# Design review of a nanobody against MsrB

The target is peptide methionine sulfoxide reductase MsrB, an enzyme that repairs oxidized methionine in proteins. The nanobody's site spans strands, loops and a short helix, where hydrophobic side chains lie among many acidic ones.

Target sequence: MSRDEPRFDPERDEEWRSRLTPLQYHVTREGGTERPGTGSLNMEDRDGDYFCICCGNLLFTSQMKYDSGCGWPAFHTEHPEAGIRRLEDTSHGMVRVEVRCKDCDAHLGHVFDDGPLSLGGERYCINSASLDFVPEASQ

Starting nanobody: QVQLVESGGGLVRTGGSLRLSCAASGSTSGYLFTKWYRQAPGLQREWIATIPLNGPNFYASSVEGRFTGSRENEETVYLYLNNLEPEDTAVYYCEVYDRSDRKTYWGQGTQVTVSS

The two are predicted to dock like this:
């Protein structure tokens, strides 16, 4: 499912470039993917919440994260209020399902159907650069 | 149970200003983000601002430079609407995320009407 609005908006693009690191911009605004194993949240295991780095939309909680061994943060479901959008991605001869933030259209990653069956069978494979993690240990 | 009340809407002329407030109560762990949305007649709800408990505010490009958020305390947030134009006419909603039950909450909305 595609949107009617243009993906590229030069005015919005300048604001994003000024607020985001180059890697965050590349991932969220250009649809890039972090190299496997390099993301700062890959091994994150503290209790806490994961928000969209661009707009603060709540996406996942730490209870949804699991170790898939794939080299990126993996989640078996999204927070019920996240509203993550799914789009078919046929780039490079592969059929994948891209996932984006509902509010700011940030590229987050992809969702696959090879996740643990006991947890619903899905695996959200998410770039660390698209996430802002806030740990519960703030107290 | 979290209870959320927006207020401060009203009728204002083009170029005018309003202060909206979002008062949230009922959480024991505070609210990490307060988000503002608006919905004009016949359009989808649009995200316009995020006011974190800690750190700088985030704004959609449609309102940046004209709207400013501020936080009075953990429960109360303001959104200052300046240089209002007729296209800013909408119902304005706030949303909070309560970590204690991991749910988001919305208020009833407050109407802003900008006359030419």

All structures and binding effects here come from calculation rather than experiment. Numbering is sequential along each chain and follows no antibody scheme. Mutations are always in the nanobody, and target residues are identified as such.

At the start, CDR1 and CDR3 cover a strand surface formed by target Asp49, Phe51 and Val134. CDR2 meets the loop carrying target Cys54 and Cys55, while the nanobody's Lys35, Tyr37 and Trp47 gather around target Asp103.

## Round 1: R102S

Arg102 in CDR3 forms a salt bridge with target Glu136 and a backbone hydrogen bond to target His79. Replacing it with serine is predicted to be severely damaging, and the starting design remains the current lead. No reliable binding pose emerges. Serine may be too small to make useful polar contacts with these loops.

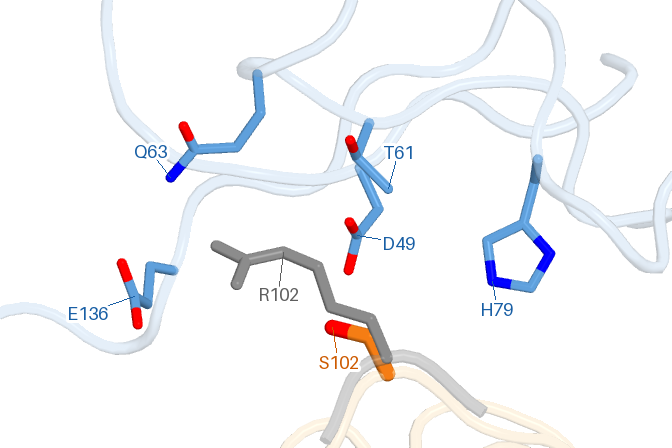
R102S near target His79 and Glu136, with the old side chain in gray, the new one in orange and target residues in blue. Here and below, any dashes link polar atoms that lie close in one sampled model; the discussion ignores those that don't recur across predictions.

## Round 2: F58E and Y97W

Phe58 in CDR2 rests against target Cys54 and Cys55. Tyr97 in CDR3 lies across target Asp49, Phe51 and Leu58, hydrogen-bonding to the aspartate. The double mutant is predicted to bind far more weakly and cannot be placed with confidence. Glutamate may put charge where nonpolar packing is needed, or tryptophan may crowd its neighbors, but this round cannot separate the two.

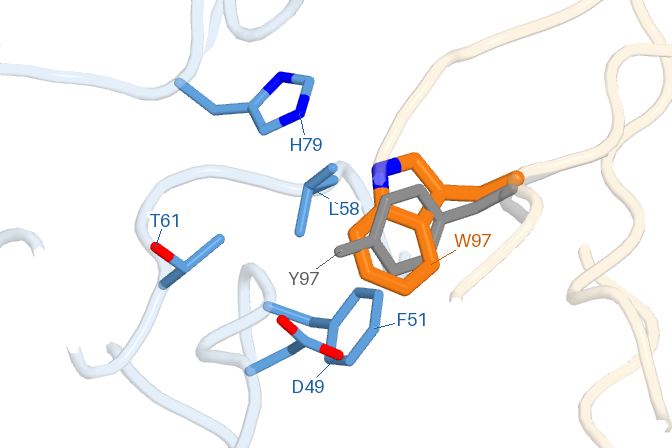
Y97W overlaid on the earlier design's pose, beside target Asp49, Phe51 and Leu58.

## Round 3: L32K, K35Y and F58W

In CDR1, Leu32 touches target Phe51 and Val134, and Lys35 pairs with target Asp103. Phe58 meets the target's cysteine loop. Together the mutations are predicted to be highly damaging, leaving no dependable complex. A charge on the hydrophobic patch, a lost salt bridge and extra bulk are all plausible causes.

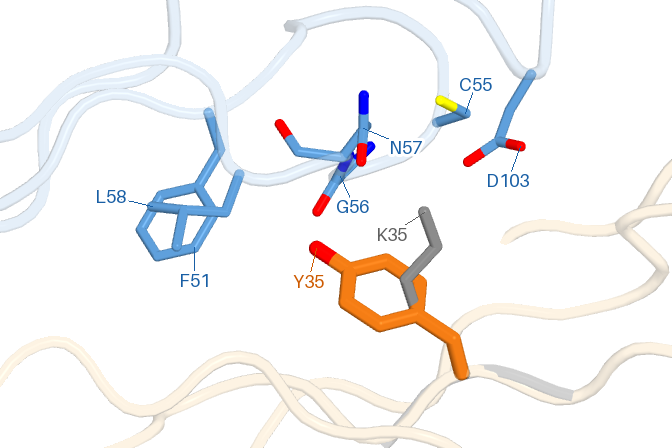
K35Y superimposed on the earlier pose, with target Gly56, Asn57 and Asp103.

## Round 4: P52G and F58M

Both positions lie in CDR2, where Pro52 has no lasting contact with the target and Phe58 touches target Cys54 and Cys55. The pair is predicted to be advantageous, and both mutations enter the current lead. Met58 sits against target Cys55, while Gly52 still has no steady partner. Flexible methionine may fit the cysteine loop better than a rigid ring, or glycine may relax CDR2, so neither takes sole credit.

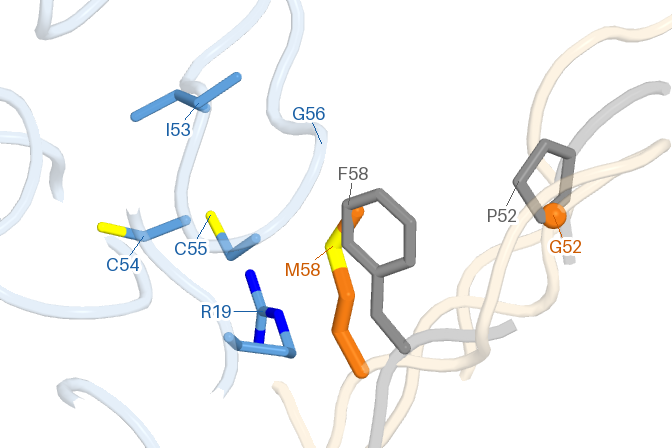
F58M and P52G with target Arg19, Cys54 and Cys55.

## Round 5: T50I and R102S

Thr50 in CDR2 hydrogen-bonds to the backbone of target Cys55. In the current lead, Arg102 reaches target Gln63 as well as His79 and Glu136. This variant is predicted to bind much more weakly, and its pose is uncertain. Isoleucine lacks threonine's hydroxyl, but R102S is already damaging alone, so the cost of T50I is unknown.

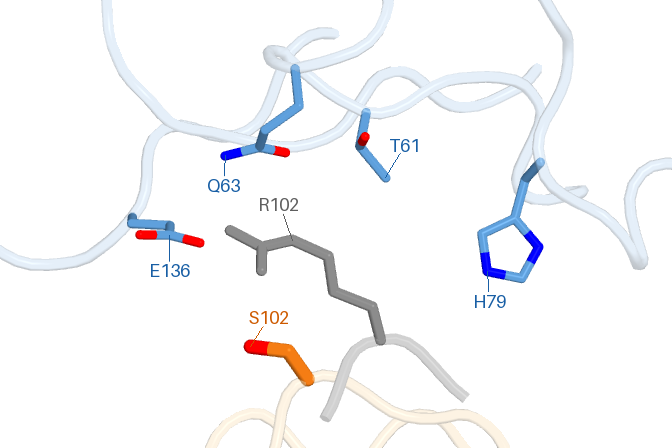
R102S laid onto the earlier pose, near target Gln63, His79 and Glu136.

## Round 6: F33I, Y97V and T104E

Phe33 in CDR1 contacts target Phe51 and Gly56, Tyr97 shares that phenylalanine, and Thr104 in CDR3 leans on target Glu81. The combination is predicted to be very damaging, with no trustworthy pose. Removing two aromatic rings probably strips packing from target Phe51, and the new glutamate may repel target Glu81.

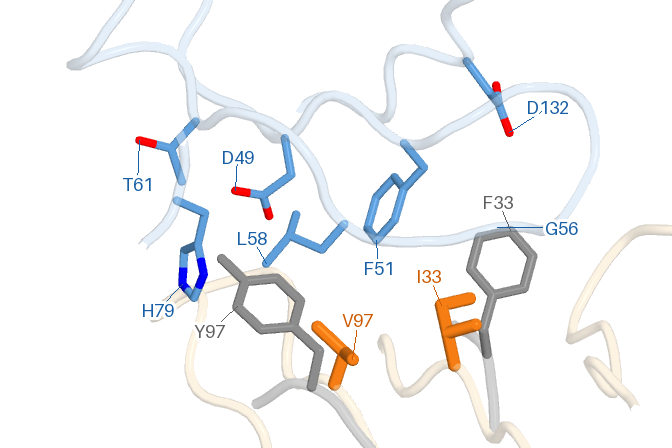
Y97V and F33I overlaid on the earlier pose, around target Phe51, Gly56 and Leu58.

## Round 7: Y97S

Only Tyr97 changes, at its seat on target Asp49, Phe51 and Leu58. With serine there, the nanobody is predicted to bind far more weakly, and no clear binding arrangement appears. Serine keeps a hydroxyl but loses the ring, which suggests that tyrosine's reach and packing surface are what count.

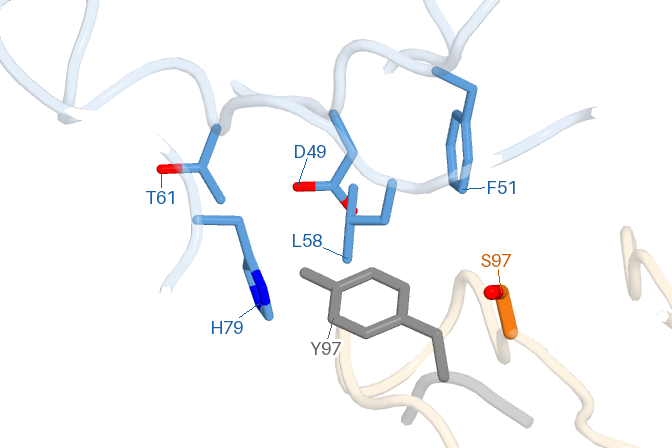
Y97S beside target Asp49, Phe51 and Leu58.

## Round 8: N54E

Asn54 in CDR2 makes no persistent contact with the target. Glutamate here is predicted to be advantageous and joins P52G and F58M in the current lead. Glu54 has no steady partner either, so the contacts do not explain the gain.

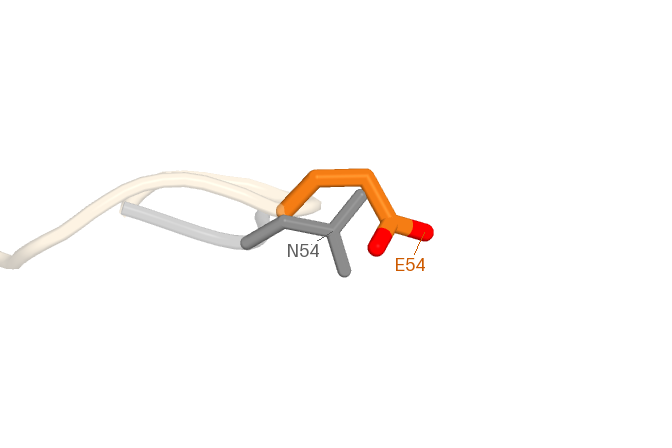
N54E, with no target residue close enough to be drawn.

## Round 9: S29F, F33Y and M58I

Ser29 in CDR1 has no regular target contact, Phe33 lies against target Phe51 and Gly56, and Met58 touches target Cys55. These mutations are predicted to be tolerated, with little net change, and are not carried forward.

Tyr33 preserves the ring's packing and adds a hydrogen bond to target Asp132. Ile58 touches target Arg19 and Cys55, and Phe29 finds no steady partner. Elsewhere, Arg102 gains contact with target Thr61, while Lys35 loses contact with target Gly56. The gains and losses may cancel, or each may be minor.

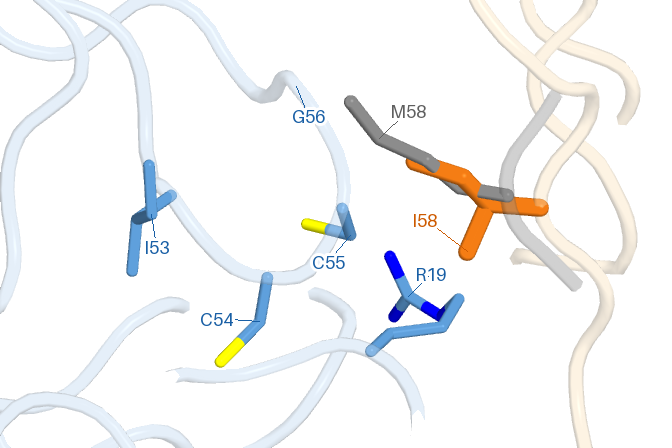
M58I next to target Arg19 and Cys55.

## Round 10: Y97D

In the current lead, Tyr97 still covers target Asp49, Phe51 and Leu58, though without its earlier hydrogen bond. Aspartate is predicted to be severely damaging. The nanobody shifts, Asp97 retains only target Leu58, and Lys35 loses its contacts with target Gly56 and Asn57. Lost ring packing is the likely cause, perhaps compounded by repulsion from target Asp49.

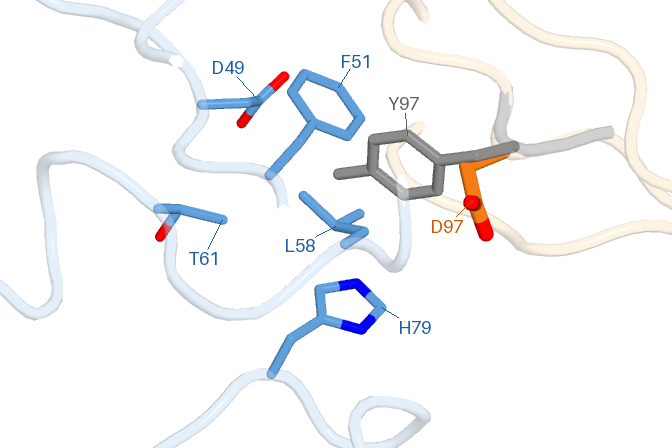
Y97D with target Asp49, Phe51 and Leu58.

## Round 11: L32P, R102L and T104D

Leu32 sits on target Phe51 and Val134, Arg102 engages target His79 and Glu136, and Thr104 meets target Glu81. The triple mutant is predicted to bind much more weakly and yields no credible pose. Proline could distort CDR1, leucine's side chain cannot make polar contacts, and aspartate may repel target Glu81. Their separate shares are unresolved.

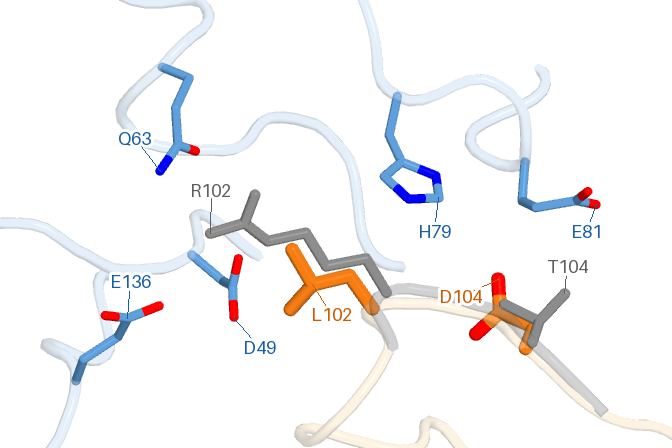
R102L and T104D superimposed on the earlier pose, near target His79, Glu81 and Glu136.

## Round 12: L32D, Y59T and Y97N

Leu32 and Tyr97 both press on the patch around target Phe51, while Tyr59 in CDR2 only grazes target Trp16. Changing all three is predicted to be strongly damaging, and the complex cannot be modelled reliably. Small polar side chains at positions 32 and 97 probably leave the hydrophobic patch poorly covered.

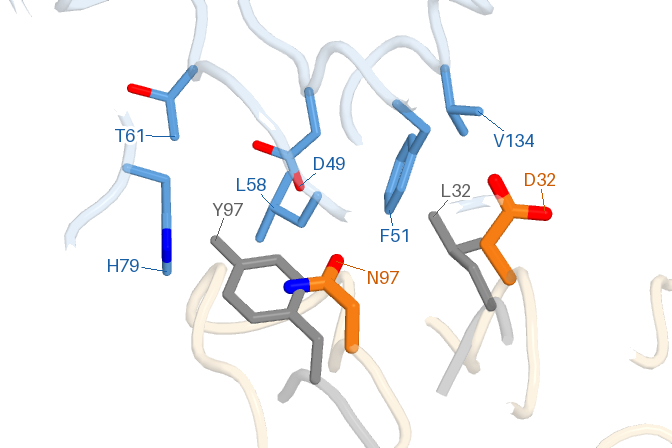
Y97N and L32D around target Phe51, Leu58 and Val134.

## Round 13: R99K

Arg99 in CDR3 forms a salt bridge with target Asp49 and lies against target Val134, hydrogen-bonding to its backbone. The lysine variant is predicted to bind far more weakly. Lys99 merely brushes target Pro135 and Ala137, and Lys35 loses its hydrogen bond to target Asn57. Positive charge alone seems insufficient: arginine's branched guanidinium group can engage a carboxylate and a backbone together, which lysine's single amine apparently cannot do here.

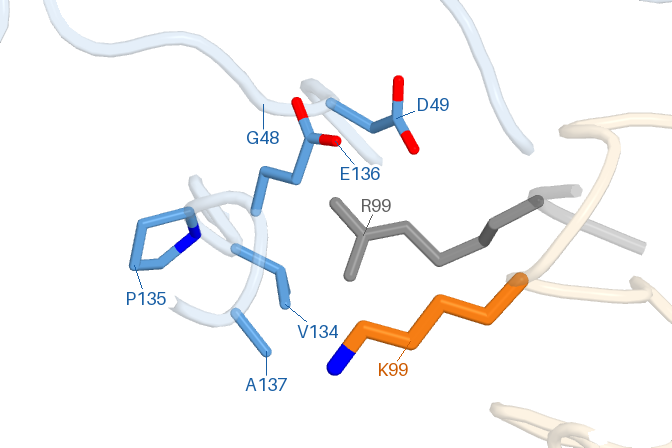
R99K among target Asp49, Val134, Pro135 and Ala137.

## Round 14: L32I, Y59W and R102N

Leu32 contacts target Phe51 and Val134, Tyr59 skims target Trp16, and Arg102 links to target His79 and Glu136. This variant is predicted to bind more tightly and becomes the current lead with all three mutations.

Ile32 keeps the same hydrophobic partners, and Trp59 lightly touches target Glu15 and Trp16. Asn102 hydrogen-bonds to target His79, but the salt bridge is gone. Arg99 now touches target Glu136. Framework Glu64 gains packing with target Glu14 and a hydrogen bond to the backbone of target Glu15, whose negative charge it no longer crowds.

No single mutation can be credited, and the better fit at the helix may contribute. The salt bridge at position 102 appears dispensable in this setting, where asparagine may offer polar reach that serine lacks.

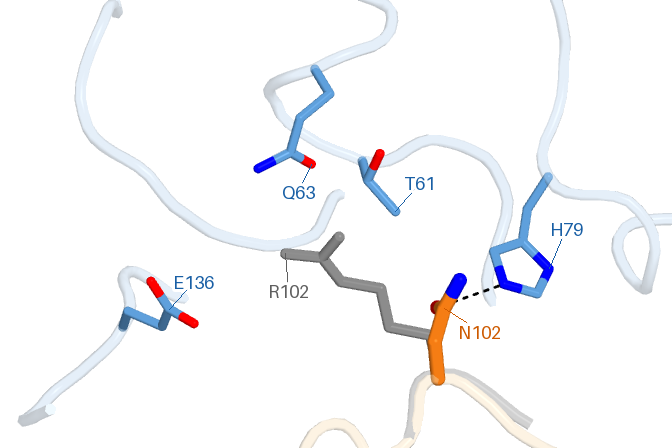
R102N near target Gln63, His79 and Glu136.

## Round 15: Y97W

Tyr97, still resting on target Asp49, Phe51 and Leu58, becomes tryptophan with no accompanying mutation. The change is predicted to be highly damaging, and no convincing pose results. Aromatic character is apparently not enough, as the larger ring system may not fit the space that tyrosine fills.

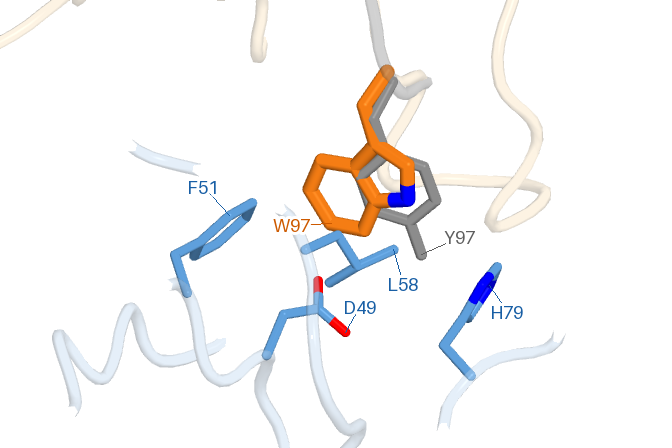
Y97W laid onto the earlier pose, with target Asp49, Phe51, Leu58 and His79.

## Round 16: W59Y, Y97E and N102K

Trp59 makes glancing contact with target Glu15 and Trp16, Tyr97 covers the patch at target Phe51, and Asn102 bonds to target His79. The resulting nanobody is predicted to bind much more weakly, so the current lead stands. There is no reliable pose to inspect. Given the earlier results at position 97, glutamate beside target Asp49 is the likeliest cause, though it is not tested alone.

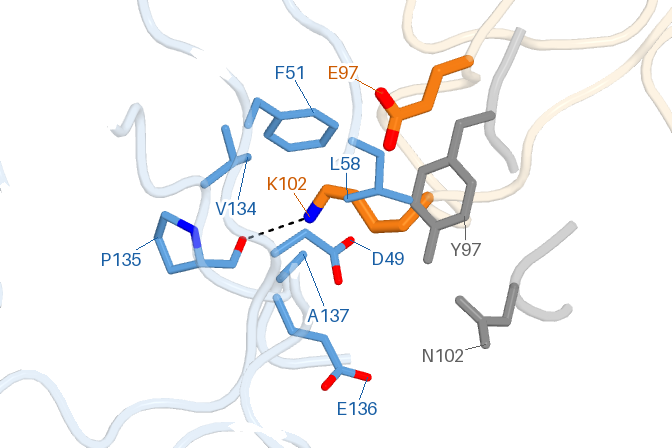
Y97E and N102K with target Asp49, Phe51, Leu58 and Glu136.

## The final design: L32I, P52G, N54E, F58M, Y59W and R102N

The best design is the one from round 14. It is predicted to bind far more tightly than the starting nanobody, and its interface is modelled with confidence.

Final sequence: QVQLVESGGGLVRTGGSLRLSCAASGSTSGYIFTKWYRQAPGLQREWIATIGLEGPNMWASSVEGRFTGSRENEETVYLYLNNLEPEDTAVYYCEVYDRSDNKTYWGQGTQVTVSS

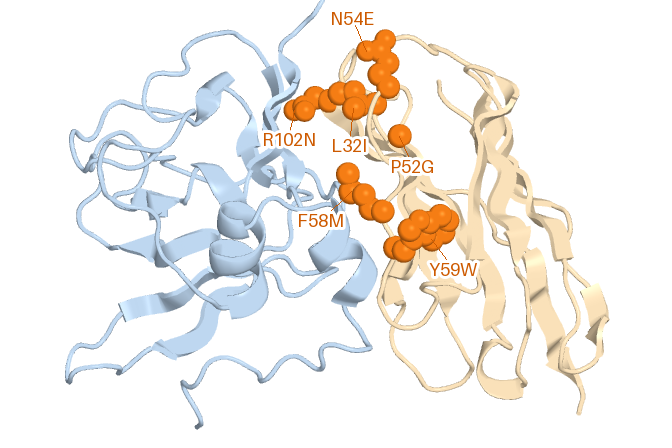
The whole final complex, with the target in pale blue, the nanobody in pale orange and side chains that differ from the start as orange spheres.

## What this target wants from a binder

The predictions most clearly favor two CDR3 residues: Tyr97 across target Asp49, Phe51 and Leu58, and Arg99 bridging target Asp49 and the backbone near target Val134. Beside them, they favor hydrophobic cover for target Phe51, with leucine or isoleucine at position 32 and phenylalanine or tyrosine at 33. Methionine or isoleucine at 58 suits target Cys55, and arginine or asparagine at 102 suits target His79. These latter preferences rest mostly on combined mutations.

The favored designs also keep Lys35, Tyr37 and Trp47 around target Asp103, Thr50 on the backbone of target Cys55, and Thr104 against target Glu81, although none is tested alone. Glu54 is favored without a steady contact, while Gly52 and Trp59 are supported only as parts of combinations.

The predictions argue against shrinking, enlarging or charging Tyr97, against lysine at 99, and against serine at 102. More tentatively, they disfavor charge or proline at 32 and acidic side chains at 58 or 104.